Mutating a nanobody against a phage head-tail adapter protein

The target is a phage head-tail adapter protein from Coriobacteriia.

Target sequence: MQGEQVTVIRRTAKRDELGEPAGFTEEREQVENVVVYPGATADLAASRPEGVTVAFTLCFPKSYEGELRGCSVLVRGVEHKVVGDPQRYAPENTPGDWNLTAEVSRTDG

Starting nanobody, numbered sequentially along its chain: EVQLVESGGGLVQPGGSLRLSCTTSTSLSNVFVLGWYRQAPGKQRELVASILYTGATRYADSMKGRFTISRDNARNTVFLEMNNLTTEDTAVYYCNAFYRERGSGFQLYWGQGTQVTVSS

A model of the two together, with the target as the first chain:
Amino acid sequence: MQGEQVTVIRRTAKRDELGEPAGFTEEREQVENVVVYPGATADLAASRPEGVTVAFTLCFPKSYEGELRGCSVLVRGVEHKVVGDPQRYAPENTPGDWNLTAEVSRTDG
Amino acid sequence: EVQLVESGGGLVQPGGSLRLSCTTSTSLSNVFVLGWYRQAPGKQRELVASILYTGATRYADSMKGRFTISRDNARNTVFLEMNNLTTEDTAVYYCNAFYRERGSGFQLYWGQGTQVTVSS
Repeated sequence: MQGEQVTVIRRTAKRDELGEPAGFTEEREQVENVVVYPGATADLAASRPEGVTVAFTLCFPKSYEGELRGCSVLVRGVEHKVVGDPQRYAPENTPGDWNLTAEVSRTDG
Repeated sequence: EVQLVESGGGLVQPGGSLRLSCTTSTSLSNVFVLGWYRQAPGKQRELVASILYTGATRYADSMKGRFTISRDNARNTVFLEMNNLTTEDTAVYYCNAFYRERGSGFQLYWGQGTQVTVSS
């Protein structure tokens, strides 16, 4: 196994019978064999105009079928938010065991 | 824009060896994973080997033990050393790579291919 384990966290807002906020449903999924690539800050030319700092780019294995949009990911015990809506490449078109890349940023509050 | 250029192909006798190169136009530090594929006439393209930015490698089962993938960060080049070649290794060999690009994660790039012919 060439990657490391991360935990994908999906939080879904709940509402009560009156439509009022009632907390969150939280689902956690441990995913093995995720490659954690240093973020855009390893290359200064990758700075972003919007001030978003990408801490890591995560590469999920072809066996992972989950959707990452709107999720958080624990990377080495630290929570990060998934940026945007990561899309899969067709598995036959990518080298190695990975076809889903996701940029993640630190949780800033 | 990233370019990948394969080289080192050619004609070799059975039992011989050949070293292919895939040179990238930018730093290998931005390559998440690079793979070597091959395609013989009338056959589907198949993965031969891949190498992560960490140096970790993977080989197709049929290639294990005969082929070695390695990288040279100073030259921005990934190599495929092929030993004990047979006529069944005759194919066009392609490299491809996931390259990290700003804003969208990684993008997939392919090289043009280099011909390997194993013949007496």

All structures and outcomes here are computed predictions, and none has been checked by experiment.

Q: What does Ala56Ser, in the binder's CDR2, do to the starting design?

A: The variant comes out about level in the prediction, so the starting design remains the parent, the best design so far and the base for the next mutation. Serine adds a hydroxyl, but neither design is placed on the target reliably enough to assign contacts.

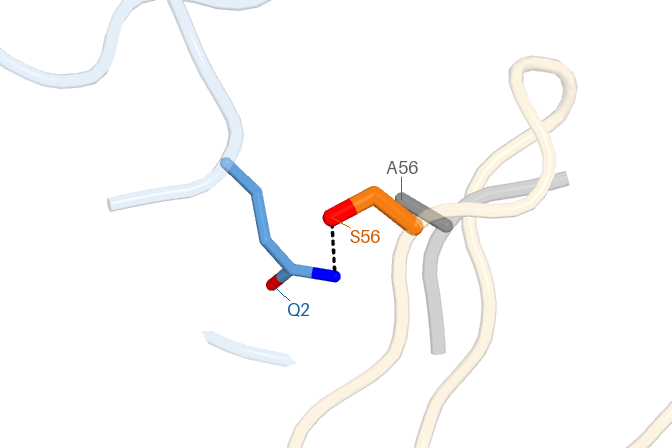
Ala56Ser near target Gln2, with the old side chain gray, the new one orange and the target blue. Dashes in these pictures mark polar contacts in a single prediction; the discussion ignores those that don't recur across predictions.

Q: How do Tyr53Met and Arg58Leu, both in CDR2, fare together?

A: They come out behind and are dropped. The pair removes an aromatic ring and a positive charge, and without a dependable model of the complex, neither loss can be tied to a contact.

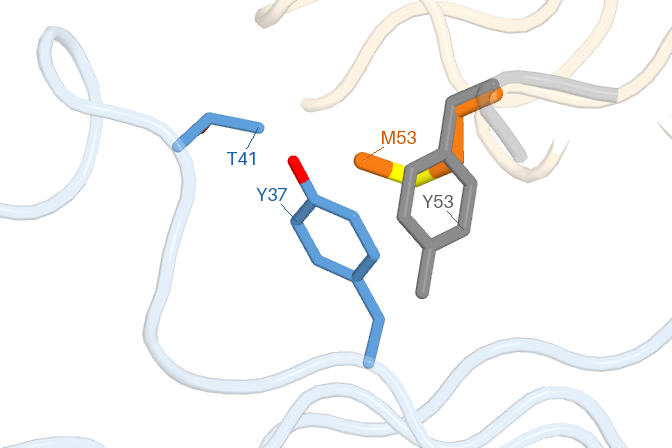
Tyr53Met near target Tyr37 and Thr41, with the old binder laid onto the new pose.

Q: What about Tyr53Met alone?

A: This also comes out behind in the prediction. The binding geometry remains uncertain, but the isolated mutation suggests that flexible methionine cannot replace something that tyrosine's ring or hydroxyl supplies.

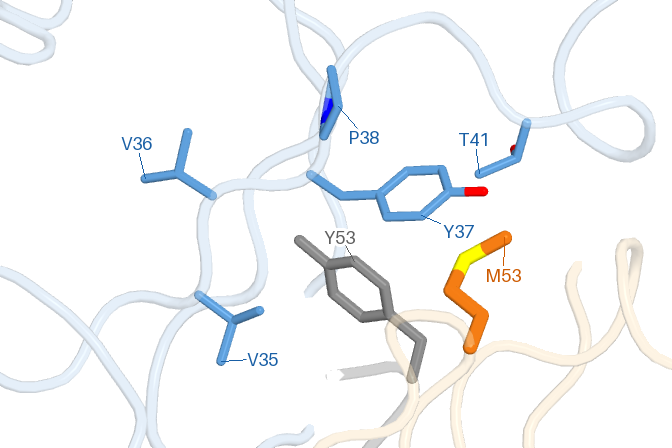
Tyr53Met with target Val35, Val36, Tyr37, Pro38 and Thr41.

Q: What happens with Ser104Thr in CDR3?

A: The variant finishes roughly even with the parent and is not adopted. Threonine keeps the hydroxyl and adds a methyl group, a modest change that leaves the binder's placement unresolved.

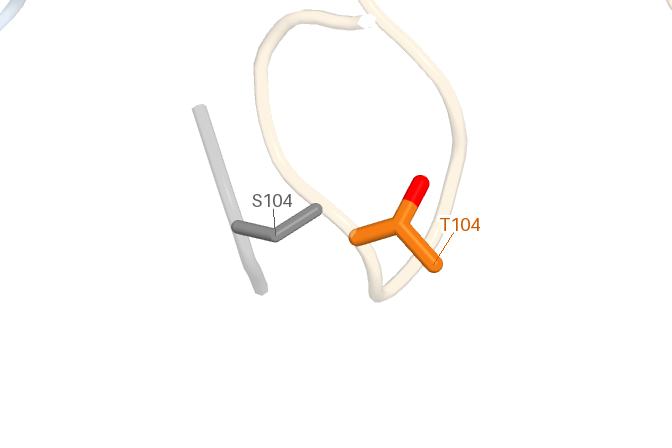
Ser104Thr, with the old binder laid onto the new pose and no target residue close enough to draw.

Q: How does Ala56His in CDR2 fare with Phe98Tyr in CDR3?

A: The prediction puts the pair behind, so the parent stays. Both mutations add size and polarity, but there are no trustworthy contacts to show which matters.

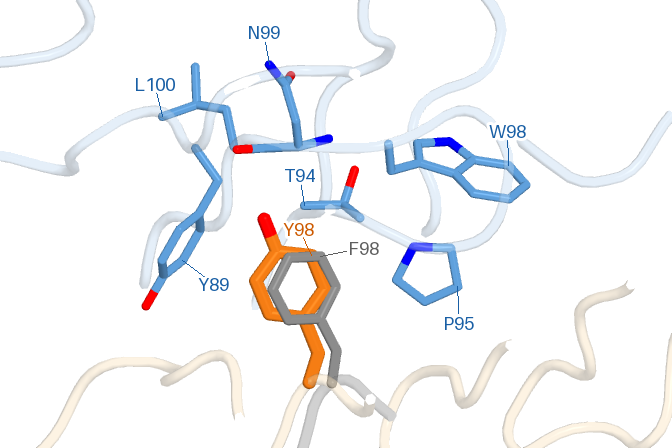
Phe98Tyr with target residues including Tyr89, Thr94, Pro95 and Trp98.

Q: What follows from Gly35Leu in CDR1 and Ser50Tyr in CDR2?

A: This variant comes out behind and is set aside. Two small residues become bulky ones, so crowding is possible, although the complex is too uncertain to show it.

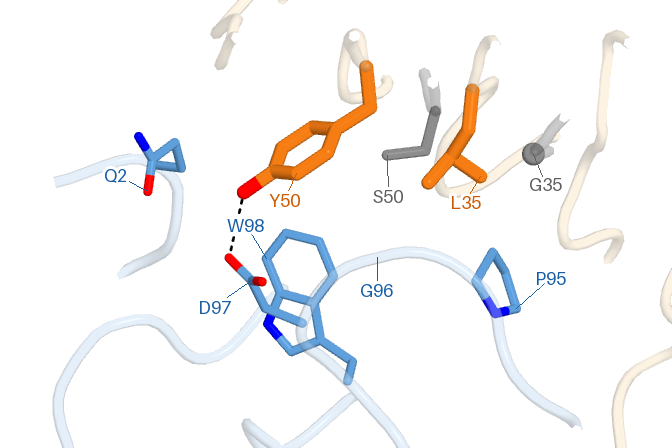
Ser50Tyr and Gly35Leu with target Gln2, Pro95, Gly96, Asp97 and Trp98.

Q: What if Val31Phe in CDR1 accompanies Tyr53Val in CDR2?

A: Together they fall behind the parent, which is retained. One loop gains a ring while the other loses one, again without a reliable placement. The result fits a preference for binder Tyr53, but Val31Phe could also be responsible.

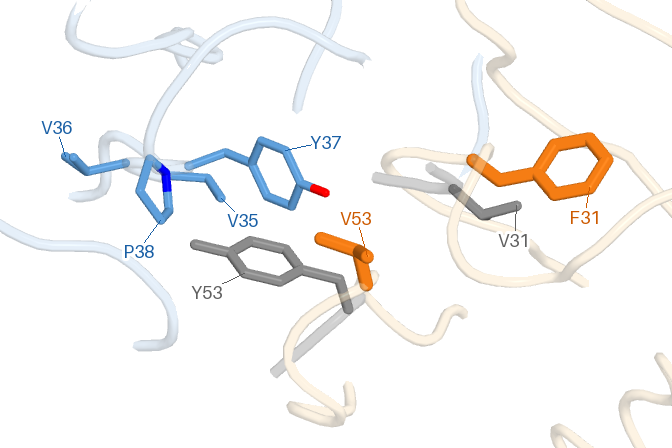
Tyr53Val and Val31Phe with target Val35, Val36, Tyr37 and Pro38.

Q: What happens with Phe98Leu and Arg102Pro, both in CDR3?

A: They come out about level with the parent and are not kept. Leucine preserves hydrophobic character, while proline removes a charge and restricts the backbone. Neither design has a reliable placement, so the tie says little about these positions.

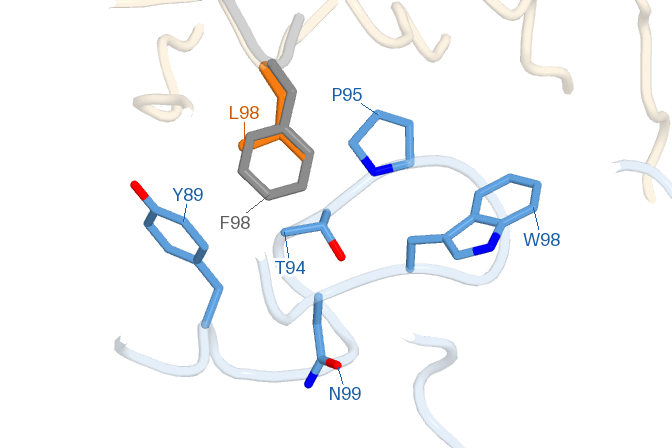
Phe98Leu with target Tyr89, Thr94, Pro95, Trp98 and Asn99.

Q: What does Leu108Ile in CDR3 do?

A: It comes out ahead in the prediction and becomes the parent. The binder, previously unplaced, now takes a credible position, with Ile108 resting against target Tyr89, Asn93 and Thr94. Isoleucine is the same size as leucine but branches nearer the backbone, which may suit this surface or steady the end of CDR3.

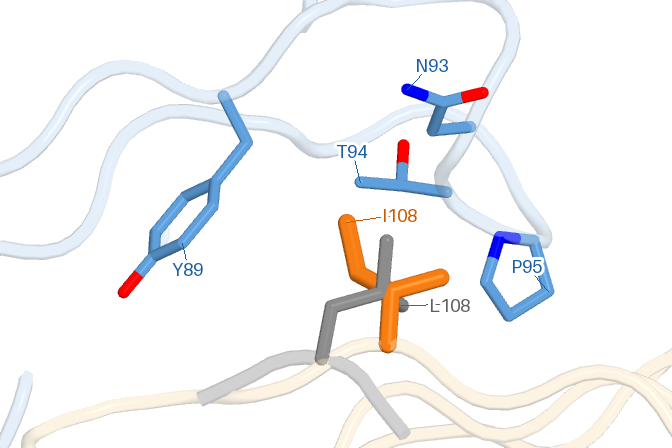
Leu108Ile with target Tyr89, Asn93, Thr94 and Pro95.

Q: How does the Ile108 parent respond to Val31Phe in CDR1 and Tyr53Trp in CDR2?

A: The pair comes out far behind and is dropped. In the parent, Val31 only grazes target Tyr37, while Tyr53 hydrogen-bonds to the backbone of target Val36 and lies against Tyr37 and Pro38. The variant has no reliable placement. Tryptophan's bulk and missing hydroxyl may explain this, though Phe31 could contribute.

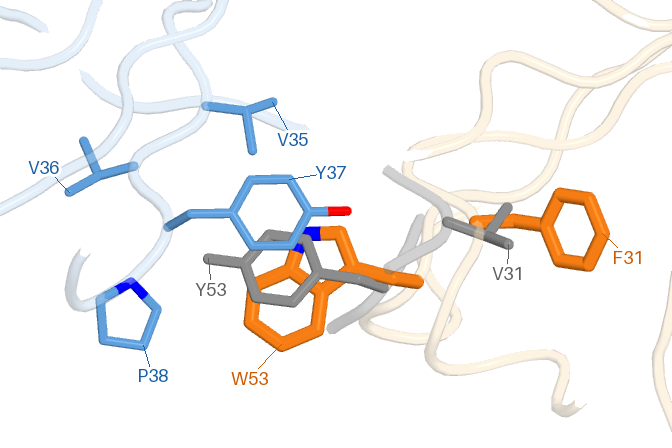
Tyr53Trp and Val31Phe with target Val35, Val36, Tyr37 and Pro38.

Q: What about Asn96Ile and Arg100Phe in CDR3?

A: The prediction leaves them far behind, and the parent stays. Binder Asn96 sits against target Pro95, and Arg100 against target Tyr37, whereas the variant cannot be placed with confidence. At least one site seems to need its original shape or polarity.

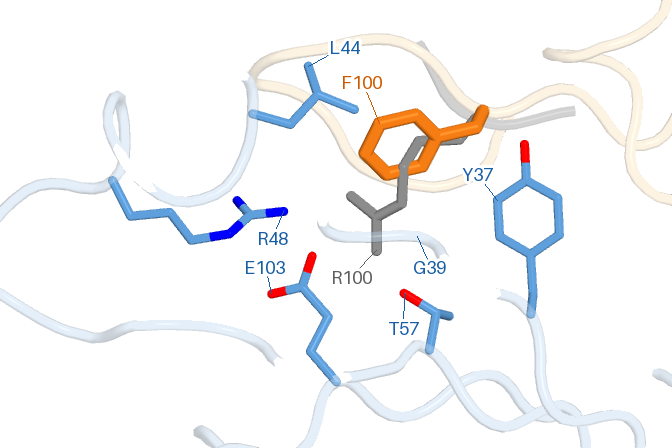
Arg100Phe with target residues including Tyr37, Gly39 and Thr57.

Q: How do Phe32Leu in CDR1 and Arg58Lys in CDR2 fare?

A: The pair comes out behind and is discarded. Binder Phe32 touches target Val35, Tyr37, Cys59 and Trp98, while leucine reaches only Tyr37 and Cys59. Lys58 keeps the salt bridge to target Asp97 and adds packing against it and Gln2, and binder Tyr53 gains contact with target Val35. Poorer filling of the hydrophobic patch may outweigh these gains.

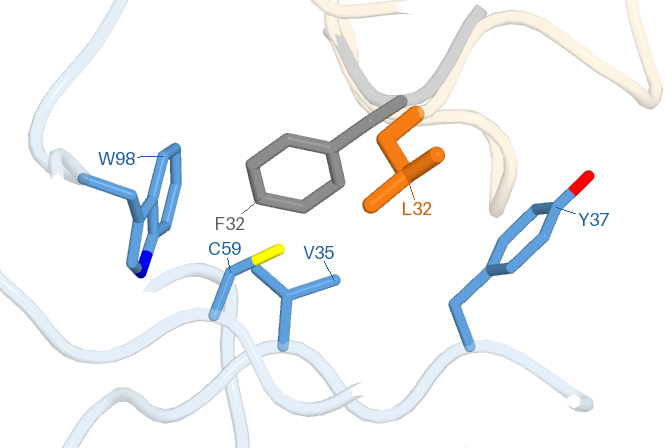
Phe32Leu with target Val35, Tyr37, Cys59 and Trp98.

Q: What follows from Phe98Gly and Arg102Asn in CDR3?

A: This variant lands far behind and is not kept. The parent's Phe98 nestles against target Tyr89, Thr94, Pro95 and Thr101, and its Arg102 forms a salt bridge with target Asp43. With both ring and charge removed, the placement becomes uncertain, and either loss could be the cause.

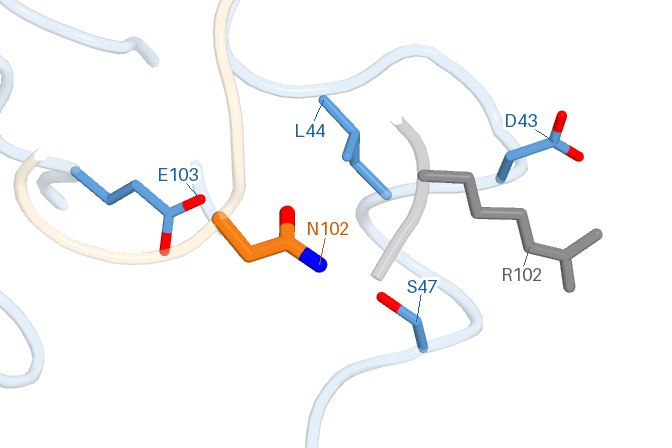
Arg102Asn near target Asp43, Leu44, Ser47 and Glu103, with the variant laid onto the parent's pose.

Q: What if Arg58Lys in CDR2 is paired with Phe106Met in CDR3?

A: The pair comes out ahead, and both join Ile108 in the new parent. Lys58 preserves the salt bridge to target Asp97. Met106 keeps phenylalanine's contacts with target Tyr37 and Thr101 and its backbone hydrogen bond to Tyr89, but loses packing against Thr57 and Tyr89. A flexible chain may fit more easily, though the contacts do not clearly explain the gain and neither mutation is isolated.

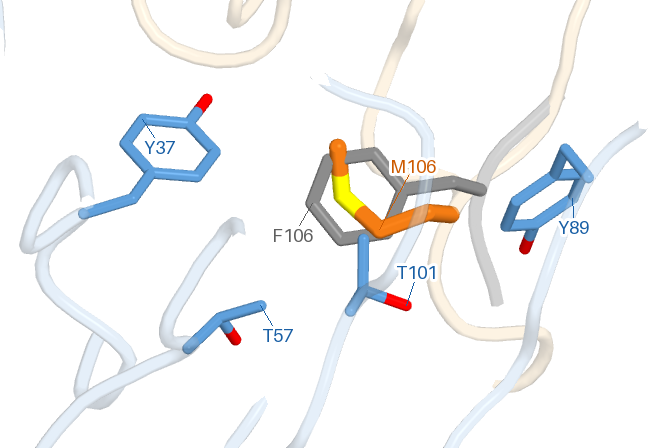
Phe106Met with target Tyr37, Thr57, Tyr89 and Thr101.

Q: What does Val33Thr in CDR1 do?

A: It comes out far behind, so valine stays. Threonine retains valine's contact with target Pro95, adds a hydrogen bond to that residue's backbone and touches target Trp98. Elsewhere, binder Ala56 loses its backbone hydrogen bond to target Gln2. That loss, or the cost of burying a hydroxyl, may outweigh the added contacts.

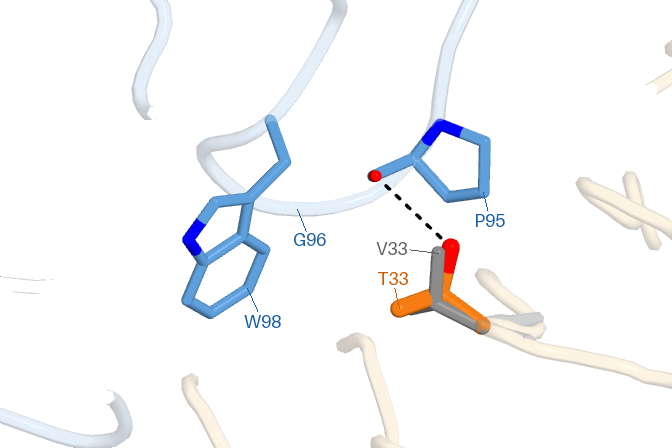
Val33Thr with target Pro95, Gly96 and Trp98.

Q: How does Ser29Pro in CDR1 fare?

A: The prediction puts it far behind, and it is dropped. The backbone hydrogen bond to target Tyr37 survives, but binder Met106 loses contact with that tyrosine. Proline's rigid backbone may distort CDR1 and shift the wider fit.

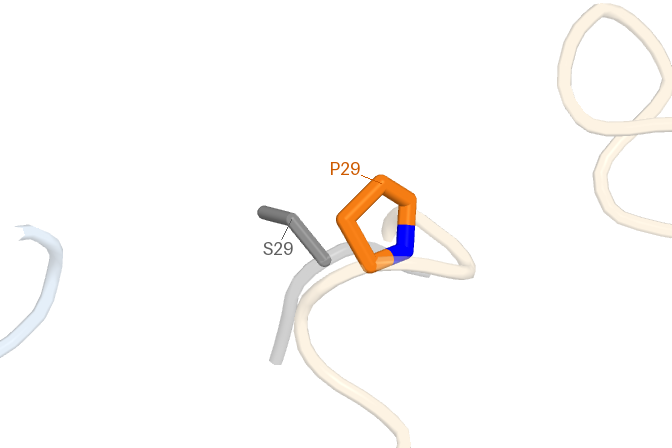
Ser29Pro, with no target residue close enough to draw.

Q: What happens with Ala56Ser in CDR2 and Gly103His in CDR3?

A: They come out ahead and are carried forward. Ser56 still rests against target Gln2, with a side-chain hydrogen bond replacing alanine's backbone one. Where Gly103 only brushes target Ser47, His103 touches and hydrogen-bonds to target Asp43. Binder Arg100 also gains contact with target Ala40, and Arg102 a backbone-to-backbone hydrogen bond with Asp43. This closer CDR3 fit may explain the gain, but Ser56 may contribute, since its earlier tie involves a different parent.

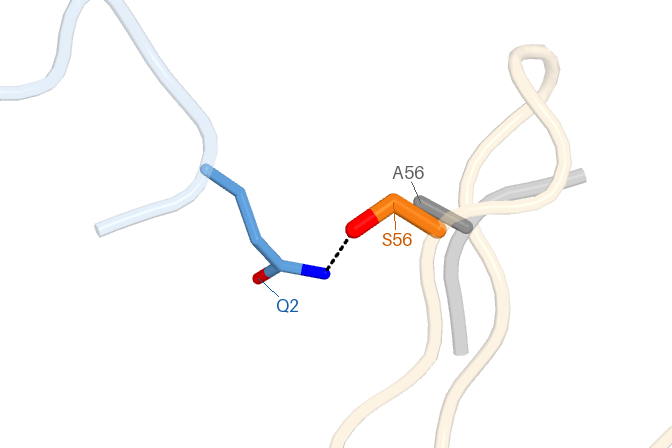
Ala56Ser with target Gln2.

Q: What does Phe98Arg in CDR3 do?

A: The variant comes out far behind, and the parent stands. Phenylalanine's contacts with target Tyr89, Thr94, Pro95 and Thr101 give way to an uncertain placement. A charged, flexible side chain probably suits this uncharged patch poorly.

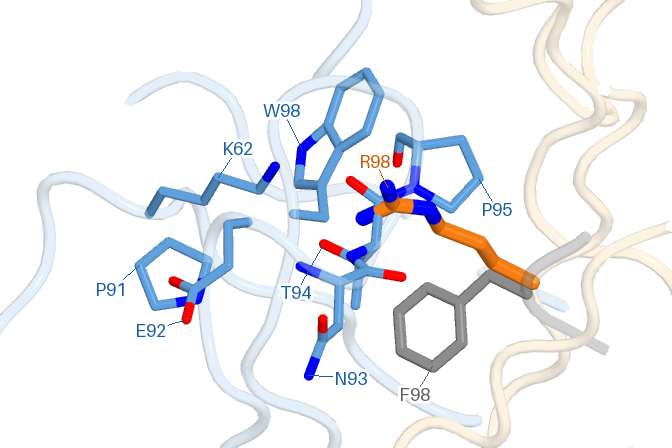
Phe98Arg near target residues including Glu92, Thr94 and Pro95, with the variant laid onto the parent's pose.

The best design overall carries Ala56Ser, Arg58Lys, Gly103His, Phe106Met and Leu108Ile. It comes out far ahead of the start, with moderate confidence in its predicted interface.

Final sequence: EVQLVESGGGLVQPGGSLRLSCTTSTSLSNVFVLGWYRQAPGKQRELVASILYTGSTKYADSMKGRFTISRDNARNTVFLEMNNLTTEDTAVYYCNAFYRERHSGMQIYWGQGTQVTVSS

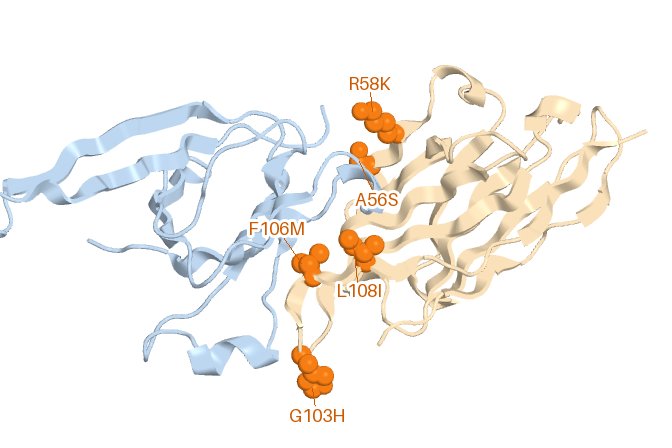
The whole final complex, with the target pale blue, the binder pale orange and the side chains that differ from the start as orange spheres.

Against this target, the predictions favor well-fitted hydrophobic side chains on two patches. Binder Phe32 and Leu52 cover the area around target Val35 and Trp98. Binder Val33, Phe98, Met106 and Ile108 share the surface around target Tyr89, Thr94, Pro95 and Thr101, where shape appears to matter even between leucine and isoleucine. Binder Asn96 and framework Tyr37 also meet target Pro95, and framework Trp110 touches target Asn93.

Around these patches, the predictions favor specific polar partners. The backbones of binder Ser29 and Asn30 hydrogen-bond to target Tyr37, and binder Tyr53 to the backbone of target Val36. Binder Arg100 bonds to target Thr57 and the backbone of Pro38 and Gly39. Binder Ser56 and His103 supply hydrogen bonds to target Gln2 and Asp43 respectively, while a positive charge at binder position 58 pairs with target Asp97.

The clearest binder changes to avoid are proline at 29, threonine at 33, methionine at 53 and arginine at 98. Paired mutations also caution against shrinking Phe32, stripping Phe98 to glycine, enlarging positions 35 and 50, or making 96 and 100 hydrophobic. An added hydrogen bond is no guarantee of better predicted binding, and the predictions favor changes that preserve the fit across the whole interface.